# Side-chain substitutions in a nanobody against a Lentzea CATRA-associated protein

The nanobody covers a largely helical patch on the CATRA-Associated Small Protein domain-containing protein from Lentzea. An N-terminal loop and two helical stretches form this surface, where acidic side chains lie among leucines, alanines, a glutamine and a tyrosine. All structures and effects on binding described here come from a prediction model's assessment of the interface, and none is measured.

Target sequence: MVTIDPELVRDVAEKIQWFVDGRRTPNVWQRFDSALTAVGAAHGANDAAAMEQVLYELELLSRRVAEKQGQESAEEPPPKVRDRANELVHTLLPDDEQDE

Starting nanobody: QVQLQESGGGSVQAGGSLTLSCAASGYTSSINAMGWFRQAPGKENEGVAAISRRYRTTTYADSVKGRFTISRDNAKDTVYLRMNSLKPEDTAIYYCASLRLPLLSSSSADYWGQGTQVTVSS

Modelled complex:
Amino acid sequence: MVTIDPELVRDVAEKIQWFVDGRRTPNVWQRFDSALTAVGAAHGANDAAAMEQVLYELELLSRRVAEKQGQESAEEPPPKVRDRANELVHTLLPDDEQDE
Amino acid sequence: QVQLQESGGGSVQAGGSLTLSCAASGYTSSINAMGWFRQAPGKENEGVAAISRRYRTTTYADSVKGRFTISRDNAKDTVYLRMNSLKPEDTAIYYCASLRLPLLSSSSADYWGQGTQVTVSS
Repeated sequence: MVTIDPELVRDVAEKIQWFVDGRRTPNVWQRFDSALTAVGAAHGANDAAAMEQVLYELELLSRRVAEKQGQESAEEPPPKVRDRANELVHTLLPDDEQDE
Repeated sequence: QVQLQESGGGSVQAGGSLTLSCAASGYTSSINAMGWFRQAPGKENEGVAAISRRYRTTTYADSVKGRFTISRDNAKDTVYLRMNSLKPEDTAIYYCASLRLPLLSSSSADYWGQGTQVTVSS
């Protein structure tokens, strides 16, 4: 069985961590939450093309966030989104690759 | 600012094999993926296979799975399509494309090659 490229998995996990380390608008958190679902589905299905597509979408979303830095409506991650993101990162990078 | 050059096309009998090559030149650092599309007479362009430049991601059309293999040599900015068990319905002009994602949608293509003819006779 061919697994998803570990470098791709690491890059996705790093992008997820980048999102949860900042304040974003509710619309961004909604799109990010949808992306977390897609990452979980791609990982569970061992679907590398879907994983690479979600990374691309996250990168586009992150560029929009950077362009709108300082928005008054920006919020910390909703607790459920933070929990889902942290659990997913643990699933993707289970051992010495996680920061505590 | 990217040029794509296909080669390796030709005529073969059904059941035979061919390998296509596509060499990229110019500003190749902008390429995220590469792939093959084909157009048979009277038919629309269809994606055949695509490969990520950085990752091991590959995508194949259902009609070619198990028969075609896409691979790459990043040192030469070249991708290959090894076609085995060829059928008359594989007859088409094959185009190389540079892609934003390793997907079979022509809408993600940035640059196209000139095409190479593959003909499979009964």

Numbering is sequential along each chain and follows no antibody scheme. In the binder's CDR2, S52 and T57 hydrogen-bond to target E52, R54 forms salt bridges with target E7 and D11, Y55 reaches both helical stretches, and R56 meets the loop. In CDR3, L101 and P102 lie against the helix carrying target E52. Each mutant is made from and compared with the current lead, initially the starting nanobody.

1. S52K replaces the binder serine that hydrogen-bonds to target E52 with a long, cationic lysine. Predicted affinity falls sharply, and the mutant cannot be placed on the target with confidence. Although lysine complements glutamate in charge, it probably needs more room than this position offers.

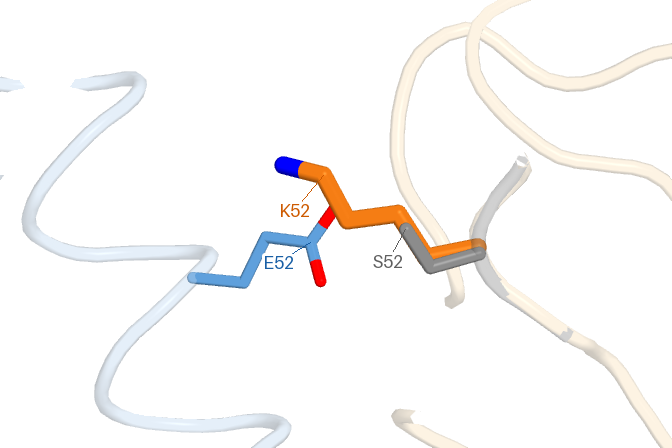
S52K overlaid on the earlier pose, with the old side chain in gray, the new one in orange and target E52 in blue. Throughout, dashed lines are the polar contacts of just the one model drawn; some don't hold up in repeat predictions, and the text doesn't count them.

2. Binder Y55 rests against target D5, E7, L8, E52 and L55 and hydrogen-bonds to D11; Y55S keeps a hydroxyl but removes the ring. The substitution is predicted to destabilize the complex severely, leaving no reliable binding mode. Serine is presumably too short to span the two helices or reach D11.

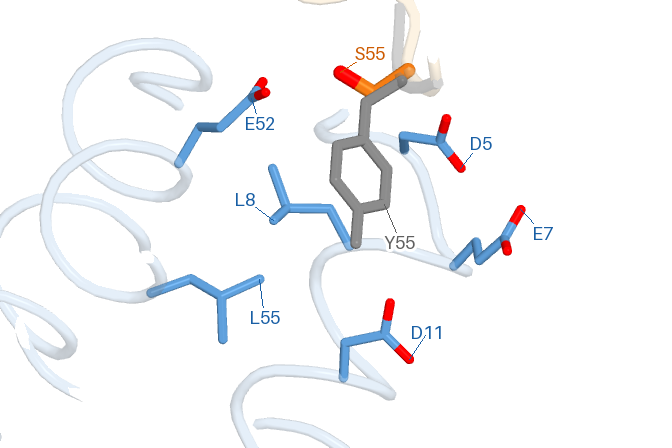
Y55S overlaid on the earlier pose, among target D5, E7, L8, D11, E52 and L55.

3. R56S shortens the binder residue that touches target D5 and forms a backbone hydrogen bond with it. Predicted affinity rises, and the mutant becomes the current lead. Serine keeps both contacts, which suggests that arginine's long, flexible side chain is unnecessary here, even beside an acidic residue.

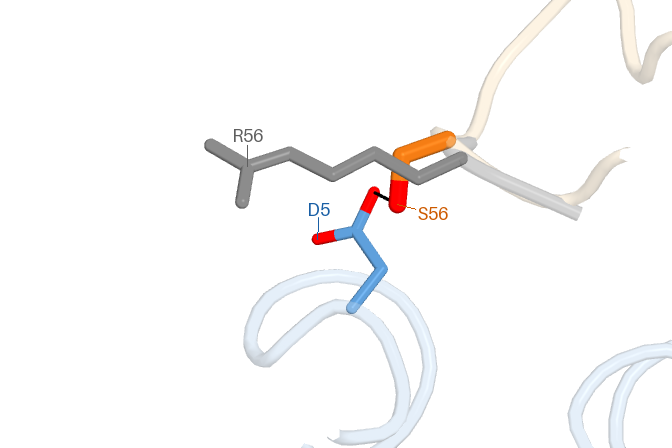
R56S beside target D5.

4. T57S removes a methyl group from the binder threonine that sits against target A48 and A49 and hydrogen-bonds to E52. Predicted affinity falls steeply, and the binder's placement becomes uncertain. Since the hydroxyl remains, the methyl probably matters, either by filling space beside the alanines or by orienting that hydroxyl.

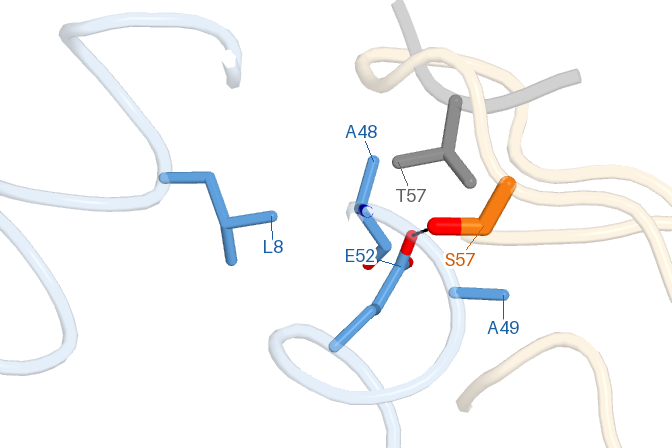
T57S with target L8, A48, A49 and E52.

5. Y55I puts a branched aliphatic residue in place of the binder tyrosine that contacts both target helices and hydrogen-bonds to D11. The complex is predicted to be strongly destabilized, with no dependable pose. Hydrophobicity alone appears insufficient, as isoleucine lacks tyrosine's reach, flat face and polar tip.

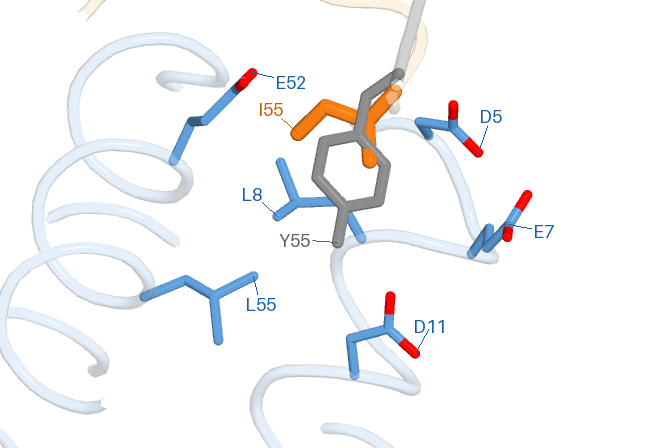
Y55I overlaid on the earlier pose, among target D5, E7, L8, D11, E52 and L55.

6. S52T adds a methyl group to the binder serine bonded to target E52. Predicted affinity falls. Threonine keeps the hydrogen bond and packs against E52, and binder N32 gains contact with target Y56, but binder Y55 and S56 lose their contacts with target D5, including the backbone hydrogen bond. The added bulk may shift CDR2 away from the target loop.

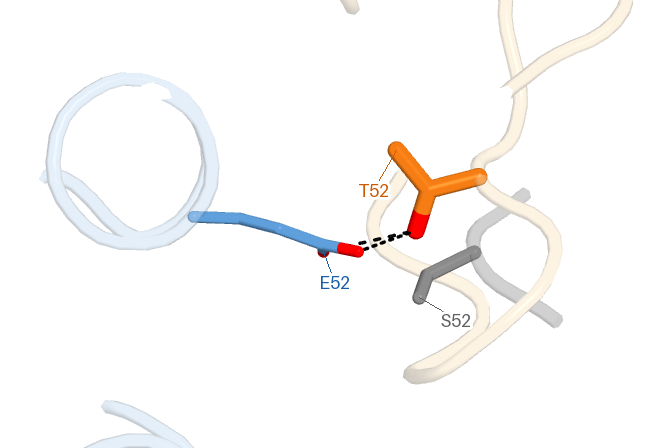
S52T beside target E52.

7. Y55W enlarges the binder ring that lies against target L8 and L55 and offers its hydroxyl to D11. This is predicted to destabilize the complex. Tryptophan still touches target D5, E7, L8, E52 and L55, but it neither packs against D11 nor bonds to it, a likely source of the loss.

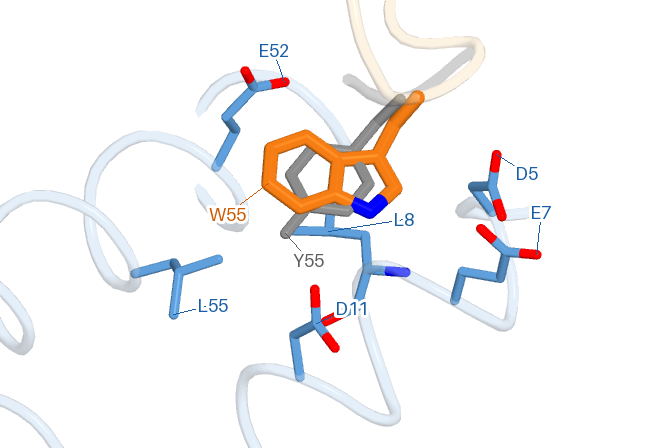
Y55W among target D5, E7, L8, D11, E52 and L55.

8. Binder S56 touches target D5 and shares a backbone hydrogen bond with it; S56H introduces an imidazole. Predicted affinity falls, although histidine keeps both contacts and adds another hydrogen bond to D5. The contacts do not explain this, but serine's advantage over both histidine and arginine suggests a preference for small size.

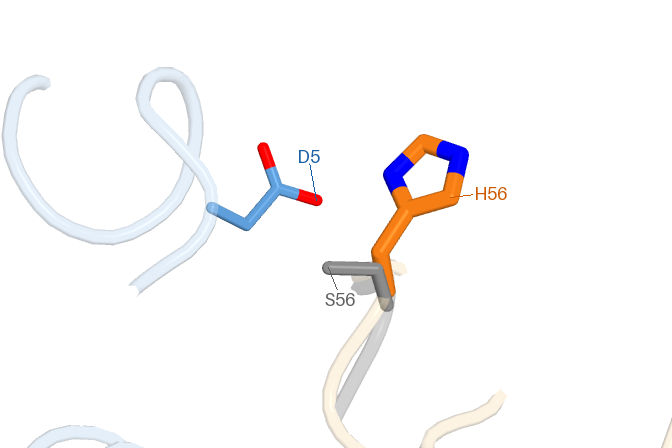
S56H beside target D5.

9. L103M substitutes methionine for a binder CDR3 leucine that only grazes target A49 and Q53. Predicted affinity is essentially unchanged, and leucine is retained. Methionine merely brushes Q53, so the exchange of two hydrophobic side chains probably alters little at the interface.

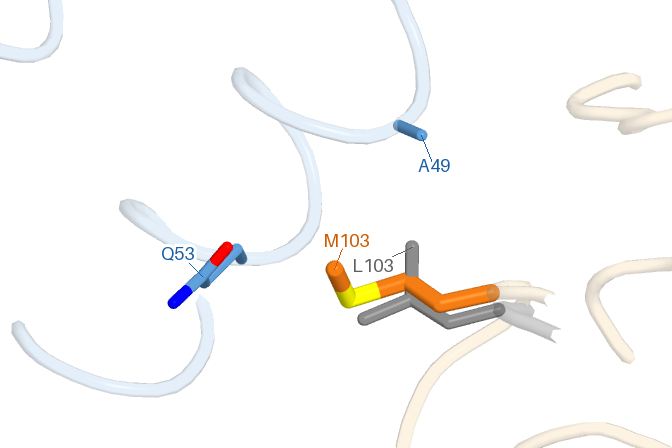
L103M with target A49 and Q53.

10. T57F places a phenyl ring where the binder threonine meets target A48 and A49 and bonds to E52. A large fall in predicted affinity follows, and no well-defined complex emerges. Phenylalanine cannot make the side-chain hydrogen bond and is probably too bulky to fit against the alanines.

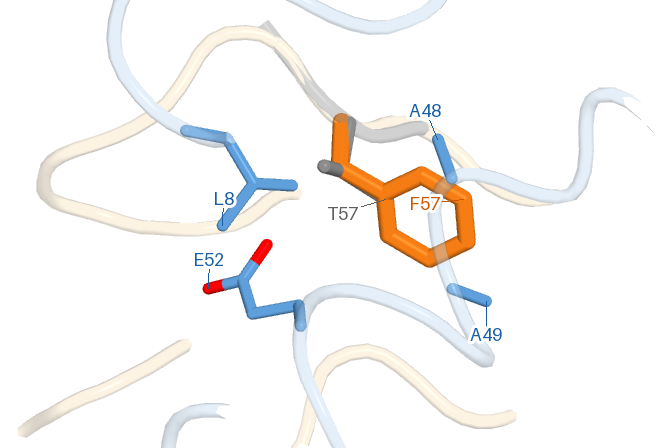
T57F overlaid on the earlier pose, with target L8, A48, A49 and E52.

11. Y55K brings a positive charge to the binder position that touches target D5, E7, D11 and E52 as well as L8 and L55. It is predicted to destabilize the complex greatly, and the binding mode is unresolved. Attraction to the acids apparently cannot replace a rigid ring seated against the leucines.

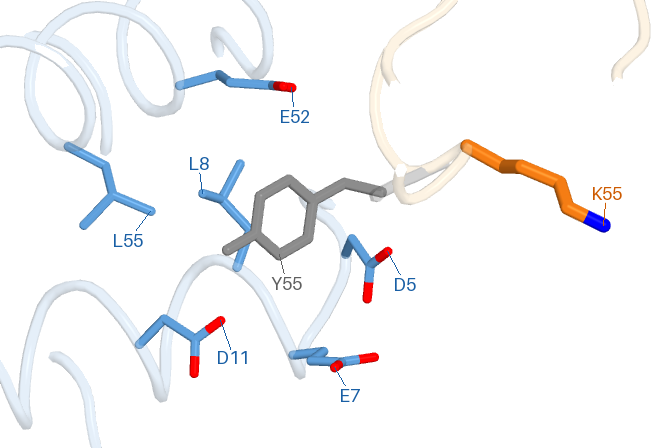
Y55K overlaid on the earlier pose, among target D5, E7, L8, D11, E52 and L55.

12. Y55F removes only the hydroxyl through which the binder tyrosine can bond to target D11. Predicted affinity falls sharply, with no trustworthy pose remaining. This points to the hydroxyl as a key part of the interaction. Tryptophan also lacks the D11 bond yet suffers less, perhaps because its larger surface partly compensates.

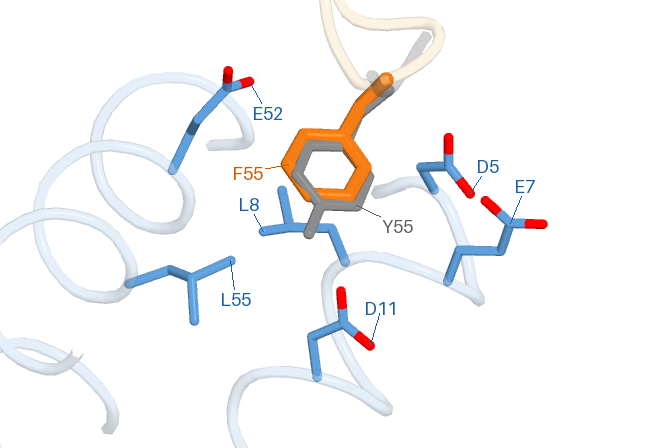
Y55F among target D5, E7, L8, D11, E52 and L55.

13. Binder L101 lies against target E52, Q53 and Y56, and L101Y makes it aromatic. The substitution is predicted to stabilize the complex and joins R56S in the current lead. Tyrosine contacts Q53 and Y56 but no longer E52; meanwhile binder L103 settles against target A49, and binder R54 loses its salt bridge to target D11. A broad ring may suit the flat glutamine amide and tyrosine ring better than leucine does.

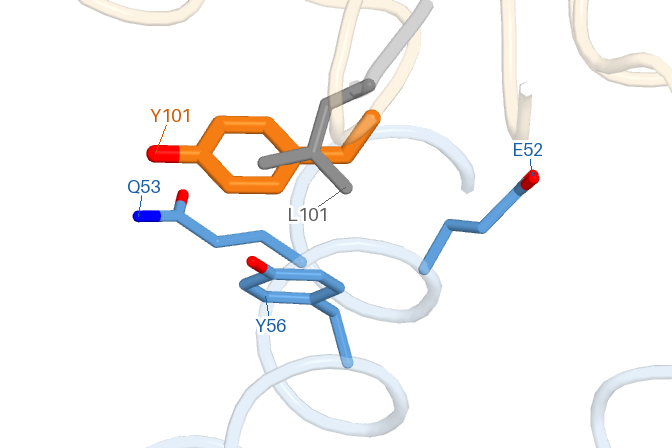
L101Y with target E52, Q53 and Y56.

14. R100F exchanges a binder arginine resting on target Y56 for phenylalanine. Predicted affinity holds about level, so the current lead stands. The ring rests on Y56 too, suggesting that this contact does not depend on a positive charge.

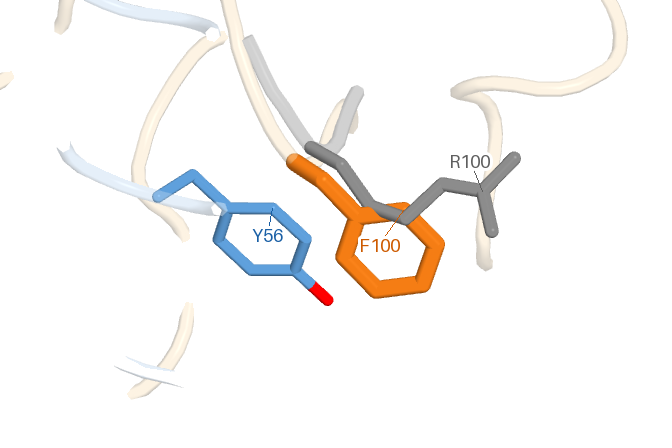
R100F beside target Y56.

15. L103K replaces the binder leucine, which now packs against target A49 and Q53, with lysine. Predicted affinity rises, and the substitution is carried into the current lead. Lysine preserves both contacts and adds a hydrogen bond to Q53, while binder R54 trades a salt bridge with target E59 for one with D11. The gain plausibly comes from pairing an aliphatic stem with a donor tip, which leucine and methionine lack.

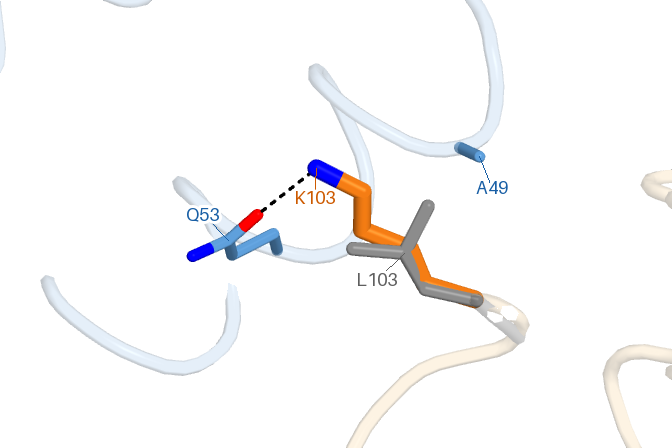
L103K with target A49 and Q53.

16. R100N puts a short, neutral amide in place of the binder arginine that contacts target Y56. The predicted stability of the complex barely moves, and arginine stays. Asparagine both touches and hydrogen-bonds to Y56, and binder Y101 gains a hydrogen bond to target Q53. These bonds may do little more than replace bonds to water.

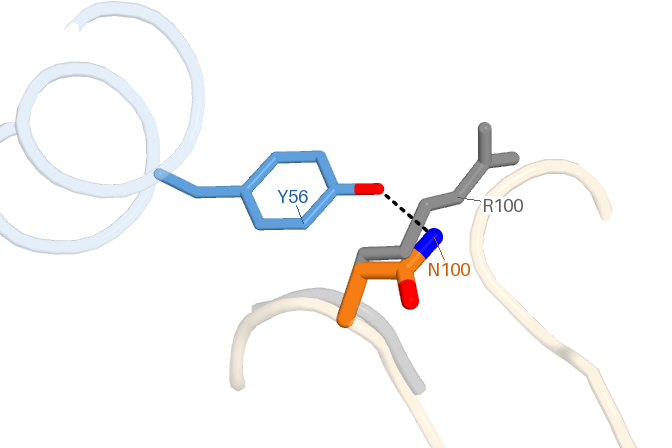
R100N beside target Y56.

17. Y55K is made again, now alongside Y101 and K103, with the binder tyrosine still bridging both target helices and bonding to D11. Predicted affinity falls far below that of the current lead, and no convincing pose is found. The CDR3 substitutions do not appear to relieve the dependence on this tyrosine.

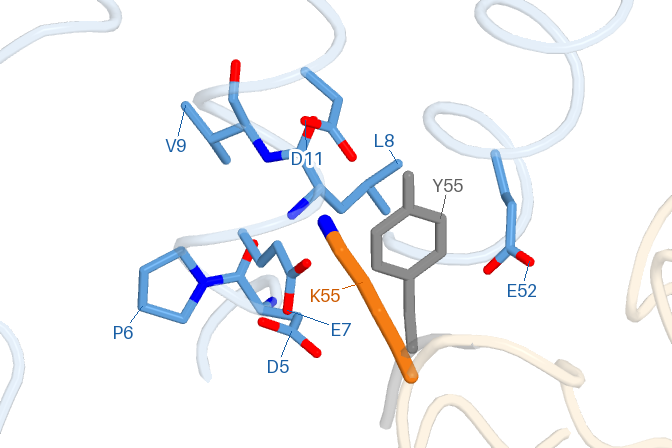
Y55K overlaid on the earlier pose, with target D5, P6, E7, L8, V9, D11 and E52.

18. S105D adds a negative charge at a binder CDR3 position with no persistent target contact. There is no appreciable change in predicted affinity, and the substitution is not kept. Aspartate likewise makes no lasting contact and probably lies too far from the acidic patch to be repelled.

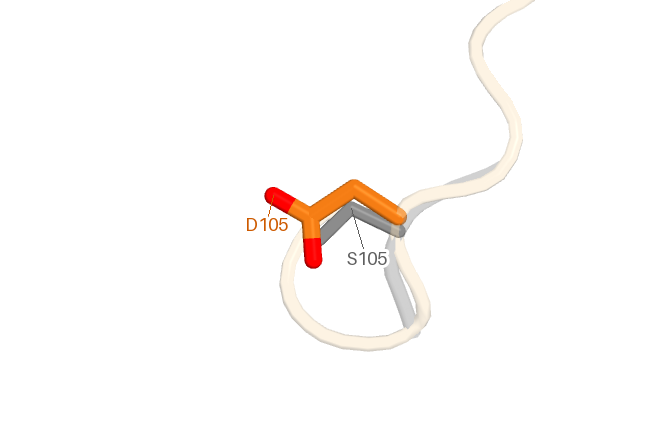
S105D, with no target residue near enough to be drawn.

19. T57H introduces a polar ring where the binder threonine contacts target A48 and A49 and bonds to E52. The mutant is predicted to form a less stable complex. Histidine touches A48 and E52 and keeps the hydrogen bond, but loses A49, which binder P102 now meets. Binder R54 switches from target D11 to E59, and binder S56 stops packing against target D5. The ring seems to displace its neighbors, while its bond to E52 may explain why it is tolerated better than phenylalanine.

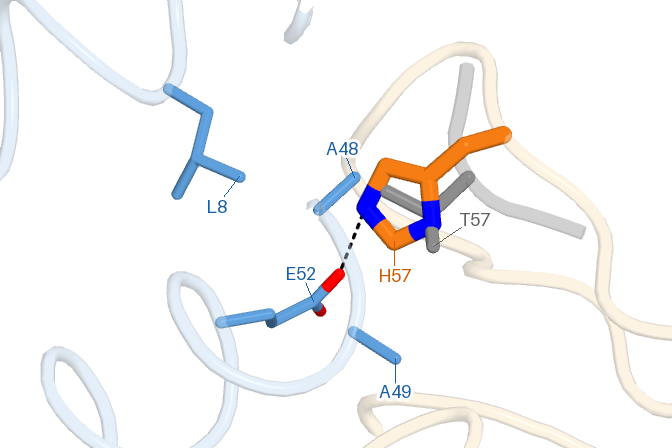
T57H with target L8, A48, A49 and E52.

The best design carries R56S, L101Y and L103K. Its interface is modelled with confidence, and its predicted affinity is far above that of the starting nanobody.

Final nanobody: QVQLQESGGGSVQAGGSLTLSCAASGYTSSINAMGWFRQAPGKENEGVAAISRRYSTTTYADSVKGRFTISRDNAKDTVYLRMNSLKPEDTAIYYCASLRYPKLSSSSADYWGQGTQVTVSS

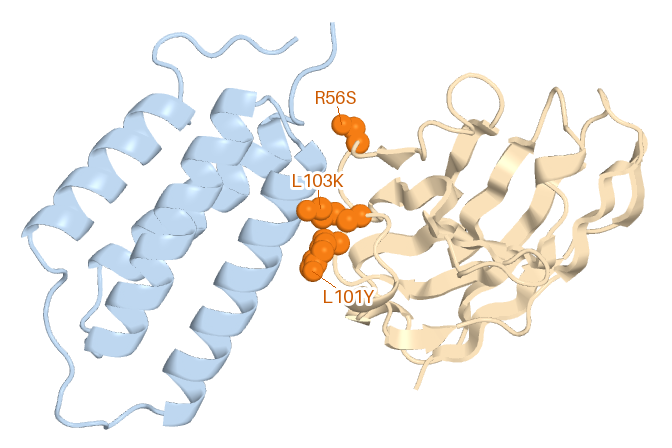
The final complex, with the target in pale blue, the binder in pale orange and the side chains changed by R56S, L101Y and L103K as orange spheres.

The predictions favor a binder anchored by a closely fitted CDR2. Binder position 55 calls for tyrosine, with its ring against target L8 and L55 and its hydroxyl available to D11. Serine at 52 and threonine at 57 supply compact hydrogen-bonding partners for target E52, with the threonine also covering A48 and A49. A small serine at 56 suits the backbone contact with target D5. Binder R54 pairs with target D11, although no substitution tests its contribution.

In CDR3, the predictions favor tyrosine at 101 against target Q53 and Y56, and lysine at 103 to lie along A49 and bond to Q53. Binder positions 100 and 105 tolerate the alternatives tried without benefiting from them. The models argue against replacing Y55, enlarging residues 52, 56 or 57, or removing the methyl of T57. They also discourage adding positive charge simply because the target is acidic: lysine helps at 103, where it preserves the existing packing, and is strongly disfavored at 52 and 55.